Q: The target is a DUF3168 domain-containing protein from the Rhizobium/Agrobacterium group.

Target sequence: MASPDLELQGAIVARLKARTALTAIVAQRIYDRPPTNAAFPYVEYGESQVIRDDVTCLKSNLIYVTMHVWSQYSGGFKELKEIIHEVVEALDEAPLVLPSHRLVSITRRDTRHIKDPDEVTTHGVVEFLALVETSA

Starting minibinder: SRMGELIAEFEKRLRAAAKAKKLKLTPKIMEKAKKFARKVLEQSPTDDYDEQLRLVDDAVYAVIKRLKRRKEEEEAAQ

A: All structures and binding changes discussed here are computational predictions, not measurements.

Q: With the starting binder as the template, what does R69→N do?

A: It ranks about the same, so the template stays. In binder helix 3, R69 lies against target V104 and the similarly charged R102. Asparagine exchanges that packing for hydrogen bonds to target R102 and E133, apparently an even trade.

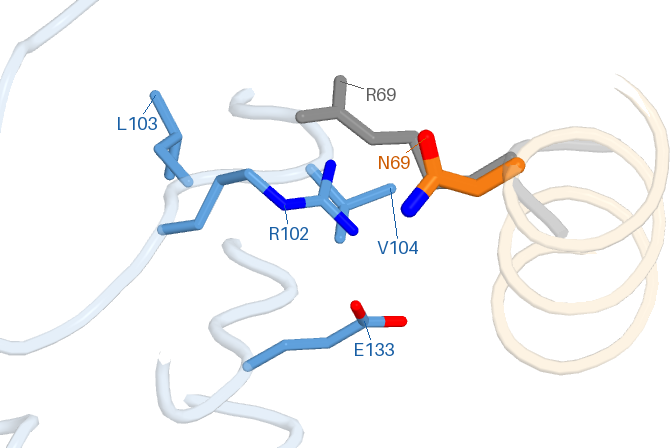
R69→N near target R102, V104 and E133, with the old side chain gray, the new one orange and target residues blue. Dashes in these pictures mark polar contacts in a single prediction; the text goes by what most predictions agree on, which may be fewer bonds.

Q: What about K32→Q/A62→E/R69→Y?

A: This mutant ranks worse and is dropped. In the template, K32 in helix 2 rests on target V55, and A62 in helix 3 on target L131. The mutant cannot be placed reliably, so its contacts are unknown. A charge beside that leucine may be costly, but no mutation is isolated.

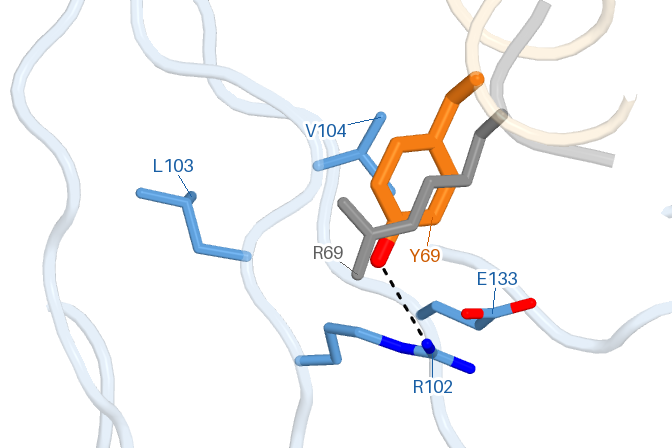
R69→Y beside target R102, V104 and E133.

Q: How does S44→T/D58→Y/R70→W fare?

A: It is far inferior by the score. The template's loop residue S44 hydrogen-bonds to target Q49, and R70 leans on target T56. Binder D58, in helix 3, hydrogen-bonds to target Y64 and forms a salt bridge with R109. Tyrosine cannot supply that charge, a possible cause, though the mutant's binding mode is uncertain.

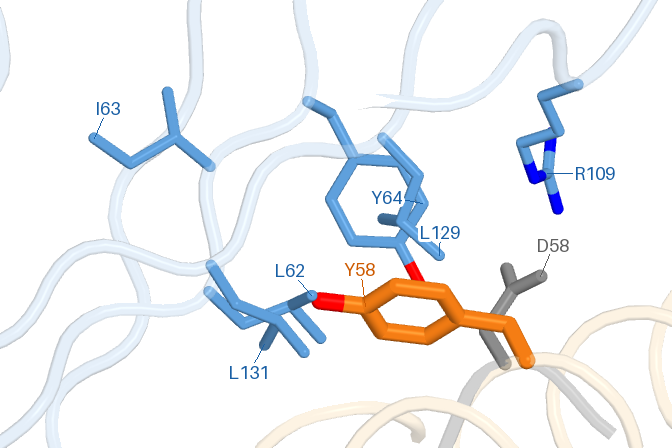
D58→Y overlaid on the template's pose, among target L62, Y64, R109 and L129.

Q: And L55→D/V63→F?

A: The predicted effect is strongly negative. Both sit in helix 3, where L55 packs against target Y64 and V63 grazes target V55. No dependable complex emerges. Aspartate is probably a poor partner for the aromatic ring, although the bulky phenylalanine could also contribute.

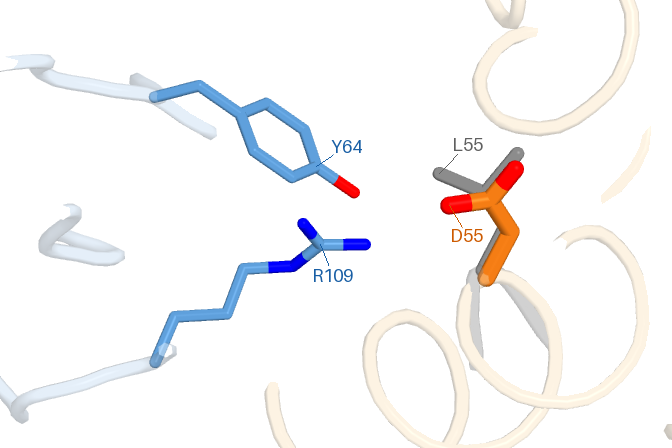
L55→D overlaid on the template's pose, beside target Y64 and R109.

Q: What happens with I29→Y/K32→F/D58→Q?

A: It ranks far worse, leaving the starting template in place. Binder I29 and K32 both meet target V55, I29 only lightly. The new contacts cannot be assigned with confidence, but neutral glutamine would forfeit the salt bridge from binder D58 to target R109.

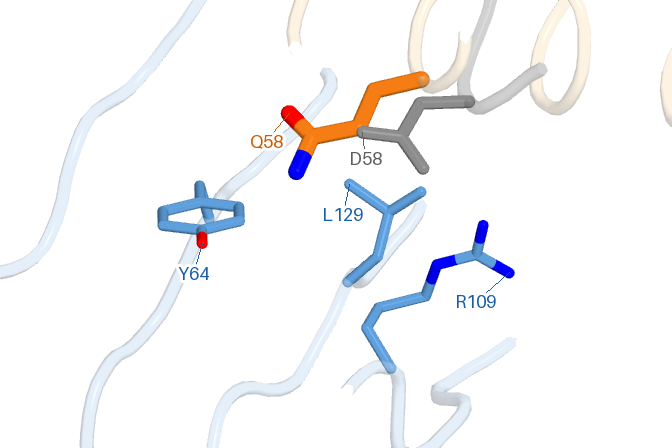
D58→Q with target Y64, R109 and L129.

Q: How about G4→D/S44→M/R70→L?

A: This mutant is far superior by the score and becomes the template. M44 replaces serine's hydrogen bond to target Q49 with packing on both Q49 and Y64. L70 gives up arginine's contact with target T56 and just brushes L58. Position 4, in helix 1, has no lasting target contact before or after. Methionine's reach to the aromatic ring is a plausible explanation, but the credit belongs to the mutations as a set.

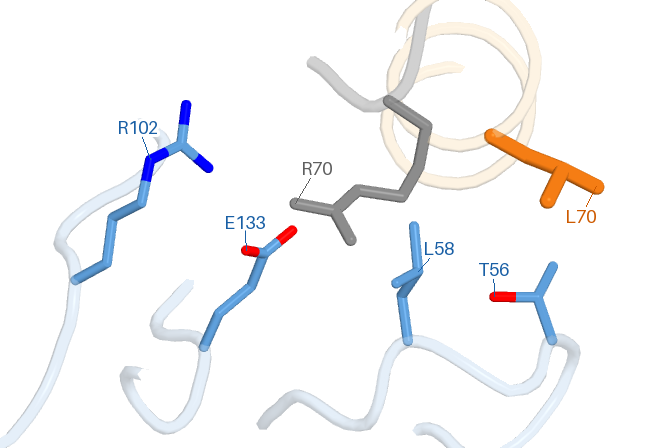
R70→L near target T56, L58, R102 and E133.

Q: What does K65→L do on that template?

A: It is predicted to strengthen binding greatly, and it is carried forward. Both side chains reach from helix 3 to target V104 and L131. Leucine probably suits these nonpolar strand residues because it covers them without bringing a charge along. Nearby, binder A62 gains contact with target L62, and binder R66 gains a hydrogen bond to the backbone of target L58.

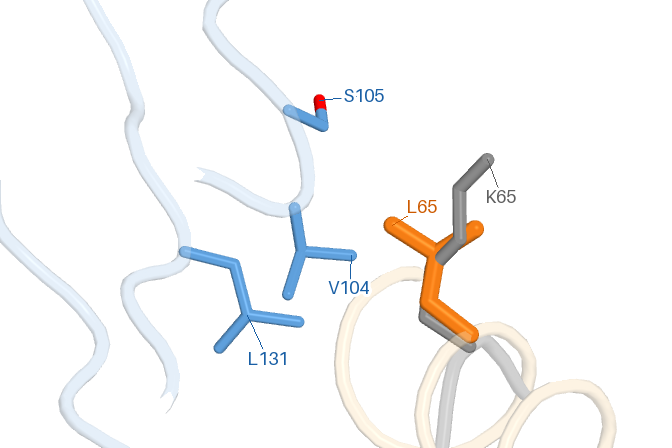
K65→L beside target V104, S105 and L131.

Q: And M44→L/L55→W/A62→V?

A: The combination is predicted to be very damaging. L44 loses methionine's hold on target Q49 and Y64, and binder V40 also parts from Y64. W55 still meets that tyrosine, while V62 touches target L131 as well as L62. The lost packing may outweigh the additions, though the mutations' effects cannot be separated.

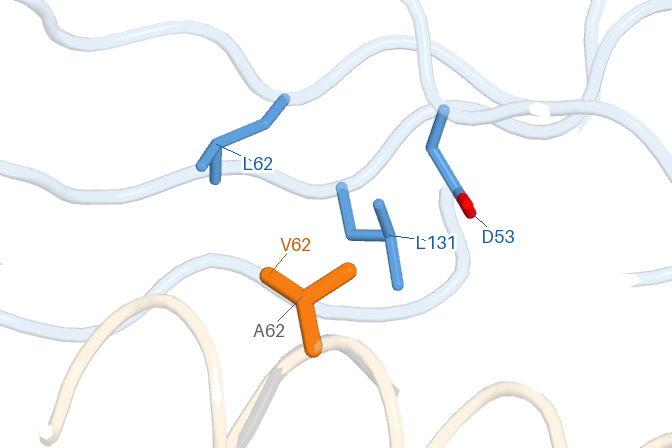
A62→V near target D53, L62 and L131.

Q: Where does L55→D/L65→F rank?

A: Far worse than the template. F65 keeps leucine's partners, target V104 and L131, but D55 scarcely reaches target Y64. Binder E51 loses its salt bridge to target R109, and binder Q43 loses target Q49. Both mutants carrying D55 fare badly, which casts suspicion on it without clearing F65.

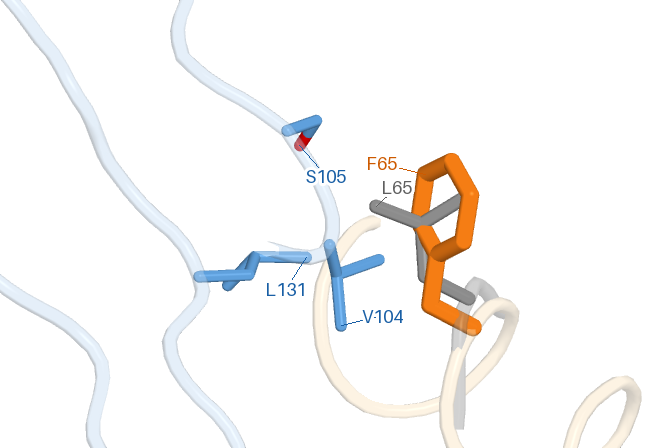
L65→F with target V104, S105 and L131.

Q: What is the effect of R54→T/D58→W/L70→W?

A: It is predicted to weaken binding sharply, and no trustworthy arrangement is found. In the template, R54 pairs with target D110, D58 pairs with target R109, and L70 sits against target T56 and L58. Removing both salt bridges while adding large rings to helix 3 may spoil the fit.

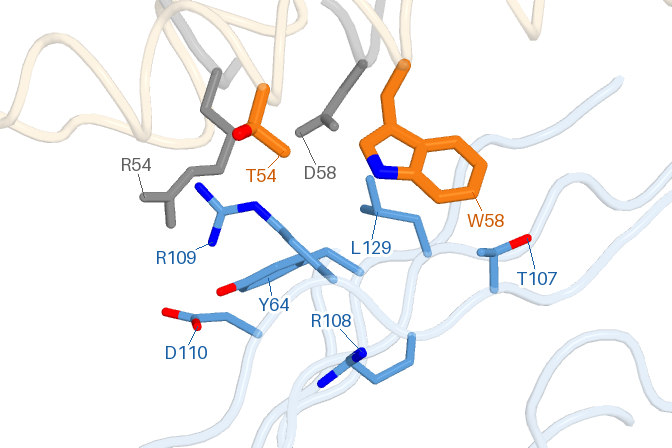
D58→W and R54→T near target Y64, R109, D110 and L129.

Q: How does D58→P/L67→Y compare?

A: By the score it is far inferior, with its position on the target unresolved. Binder L67 only skims target T56 in the template. Proline cannot reproduce aspartate's bonds to target Y64 and R109, and it may also distort helix 3.

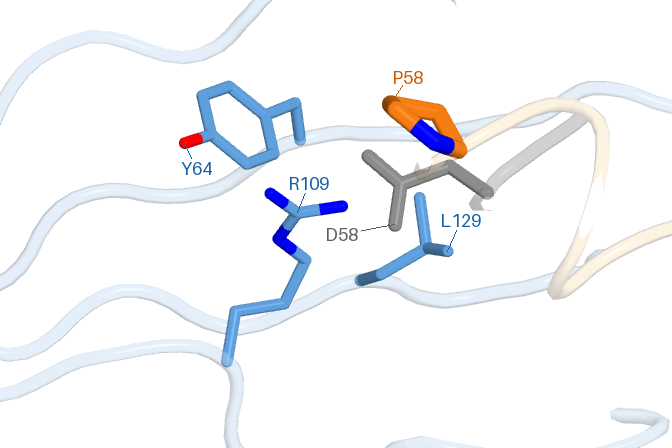
D58→P beside target Y64, R109 and L129.

Q: And R66→K?

A: It is predicted to be tolerated, with no clear gain, so the template keeps R66. Arginine forms a salt bridge with target E133, whereas lysine pairs with target D53. Both hydrogen-bond to target S60 and the L58 backbone. Either positive side chain seems able to find an acidic partner from this part of helix 3.

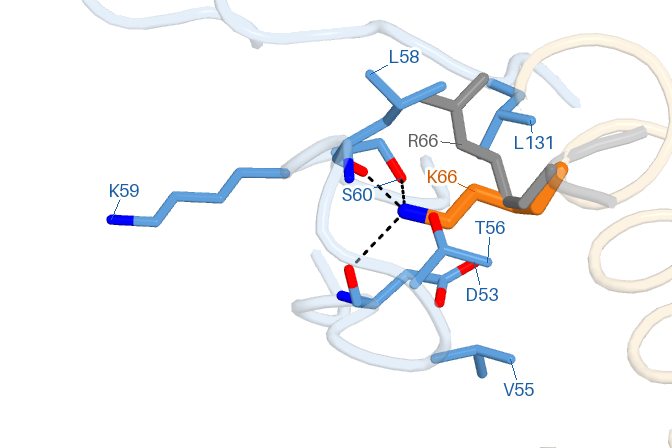
R66→K among target D53, T56, L58, S60 and L131.

Q: What about D58→E/L70→F/E73→Q?

A: This one ranks far worse and yields no reliable binding geometry. In the template, L70 contacts target T56 and L58, and E73 hardly reaches L58. Glutamate preserves the charge of binder D58, so side-chain length may matter there, but the accompanying mutations could also be responsible.

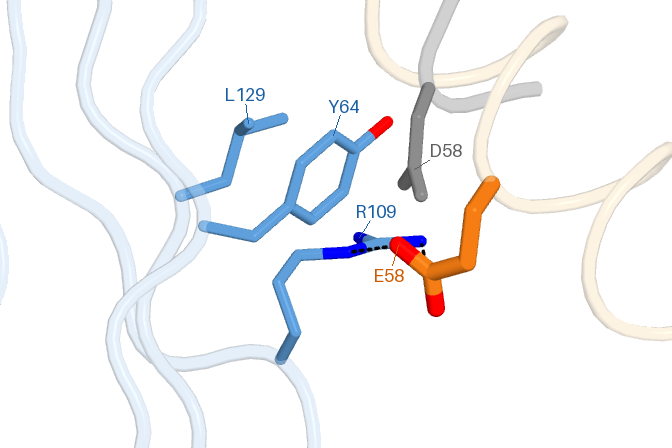
D58→E near target Y64, R109 and L129.

Q: How does Y61→S/E73→L fare?

A: The predicted effect is positive, and this becomes the template. Toward the end of helix 3, L73 packs against target L58, turning a glancing contact into a nonpolar pairing. S61 loses tyrosine's hydrogen bond to target S105 and finds no steady partner, while binder R54 loses its salt bridge to target D110. The leucine packing may outweigh those losses, though neither mutation is seen alone.

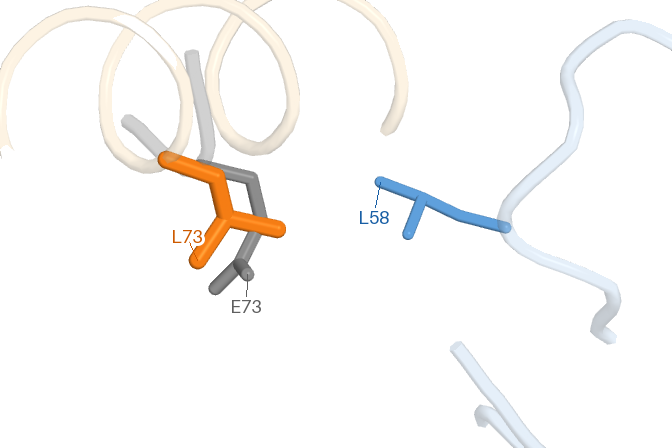
E73→L beside target L58.

Q: What does V40→Y do?

A: It is predicted to be highly damaging, so valine stays. From helix 2, V40 fits against target I51 and Y64, while tyrosine contacts target I51 and L62. Binder Q43 loses its contacts with target V50 and I51, and binder F36 loses target R52. The larger ring probably displaces its neighbours from the target strand.

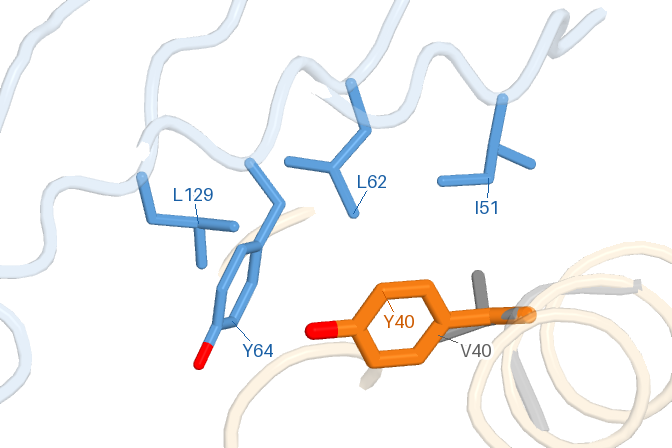
V40→Y among target I51, L62, Y64 and L129.

Q: And I29→K?

A: The predicted effect is neutral, and the template is unchanged. Isoleucine in helix 2 only grazes target V55, and lysine touches target V55 and T56 just as lightly. This position probably contributes little to the interface with either residue.

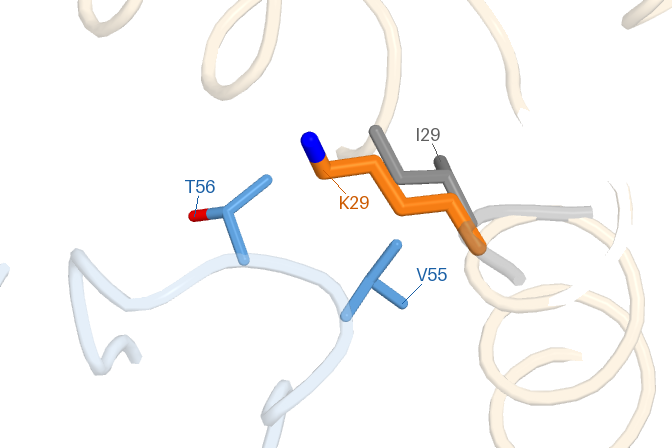
I29→K near target V55 and T56.

Q: Which design ranks best overall?

A: The one carrying G4→D/S44→M/Y61→S/K65→L/R70→L/E73→L, which ranks far better than the start and has a confidently predicted interface.

Its sequence: SRMDELIAEFEKRLRAAAKAKKLKLTPKIMEKAKKFARKVLEQMPTDDYDEQLRLVDDAVSAVILRLKRLKELEEAAQ

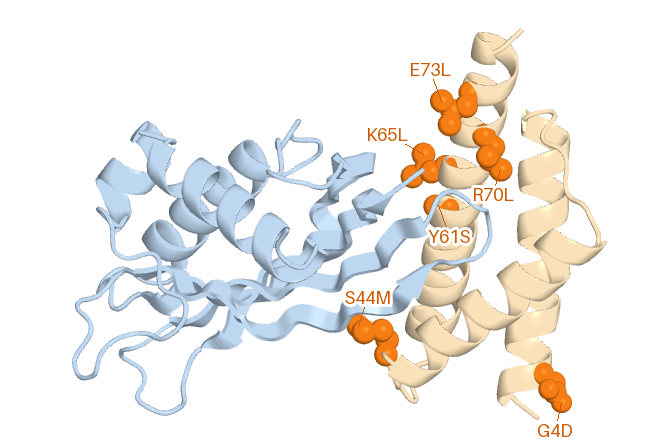
The whole final complex, with the target pale blue, the binder pale orange and side chains that differ from the start as orange spheres.

Q: What does this target want from a binder?

A: The predictions favor nonpolar side chains from helices 2 and 3 laid across the target's strands and the adjoining loop. The clearest case is leucine at binder position 65, against target V104 and L131. Binder F36 and a compact V40 cover the area around target I51, M44 and L55 meet target Y64, and L70 and L73 meet target L58. Support for M44, L55, L70 and L73 comes from combined mutations, and for F36 from contacts alone.

Among polar residues, the predictions favor keeping aspartate at binder position 58, bonded to target Y64 and R109, with binder E51 also pairing with R109. Every mutant replacing D58 ranks far worse, although each carries other mutations. Binder position 66 accepts arginine or lysine, and 69 accepts arginine or asparagine. The changes to avoid are tyrosine at 40, a return to lysine at 65 and, less certainly, aspartate at 55, larger residues at 62 and aromatic rings at 70.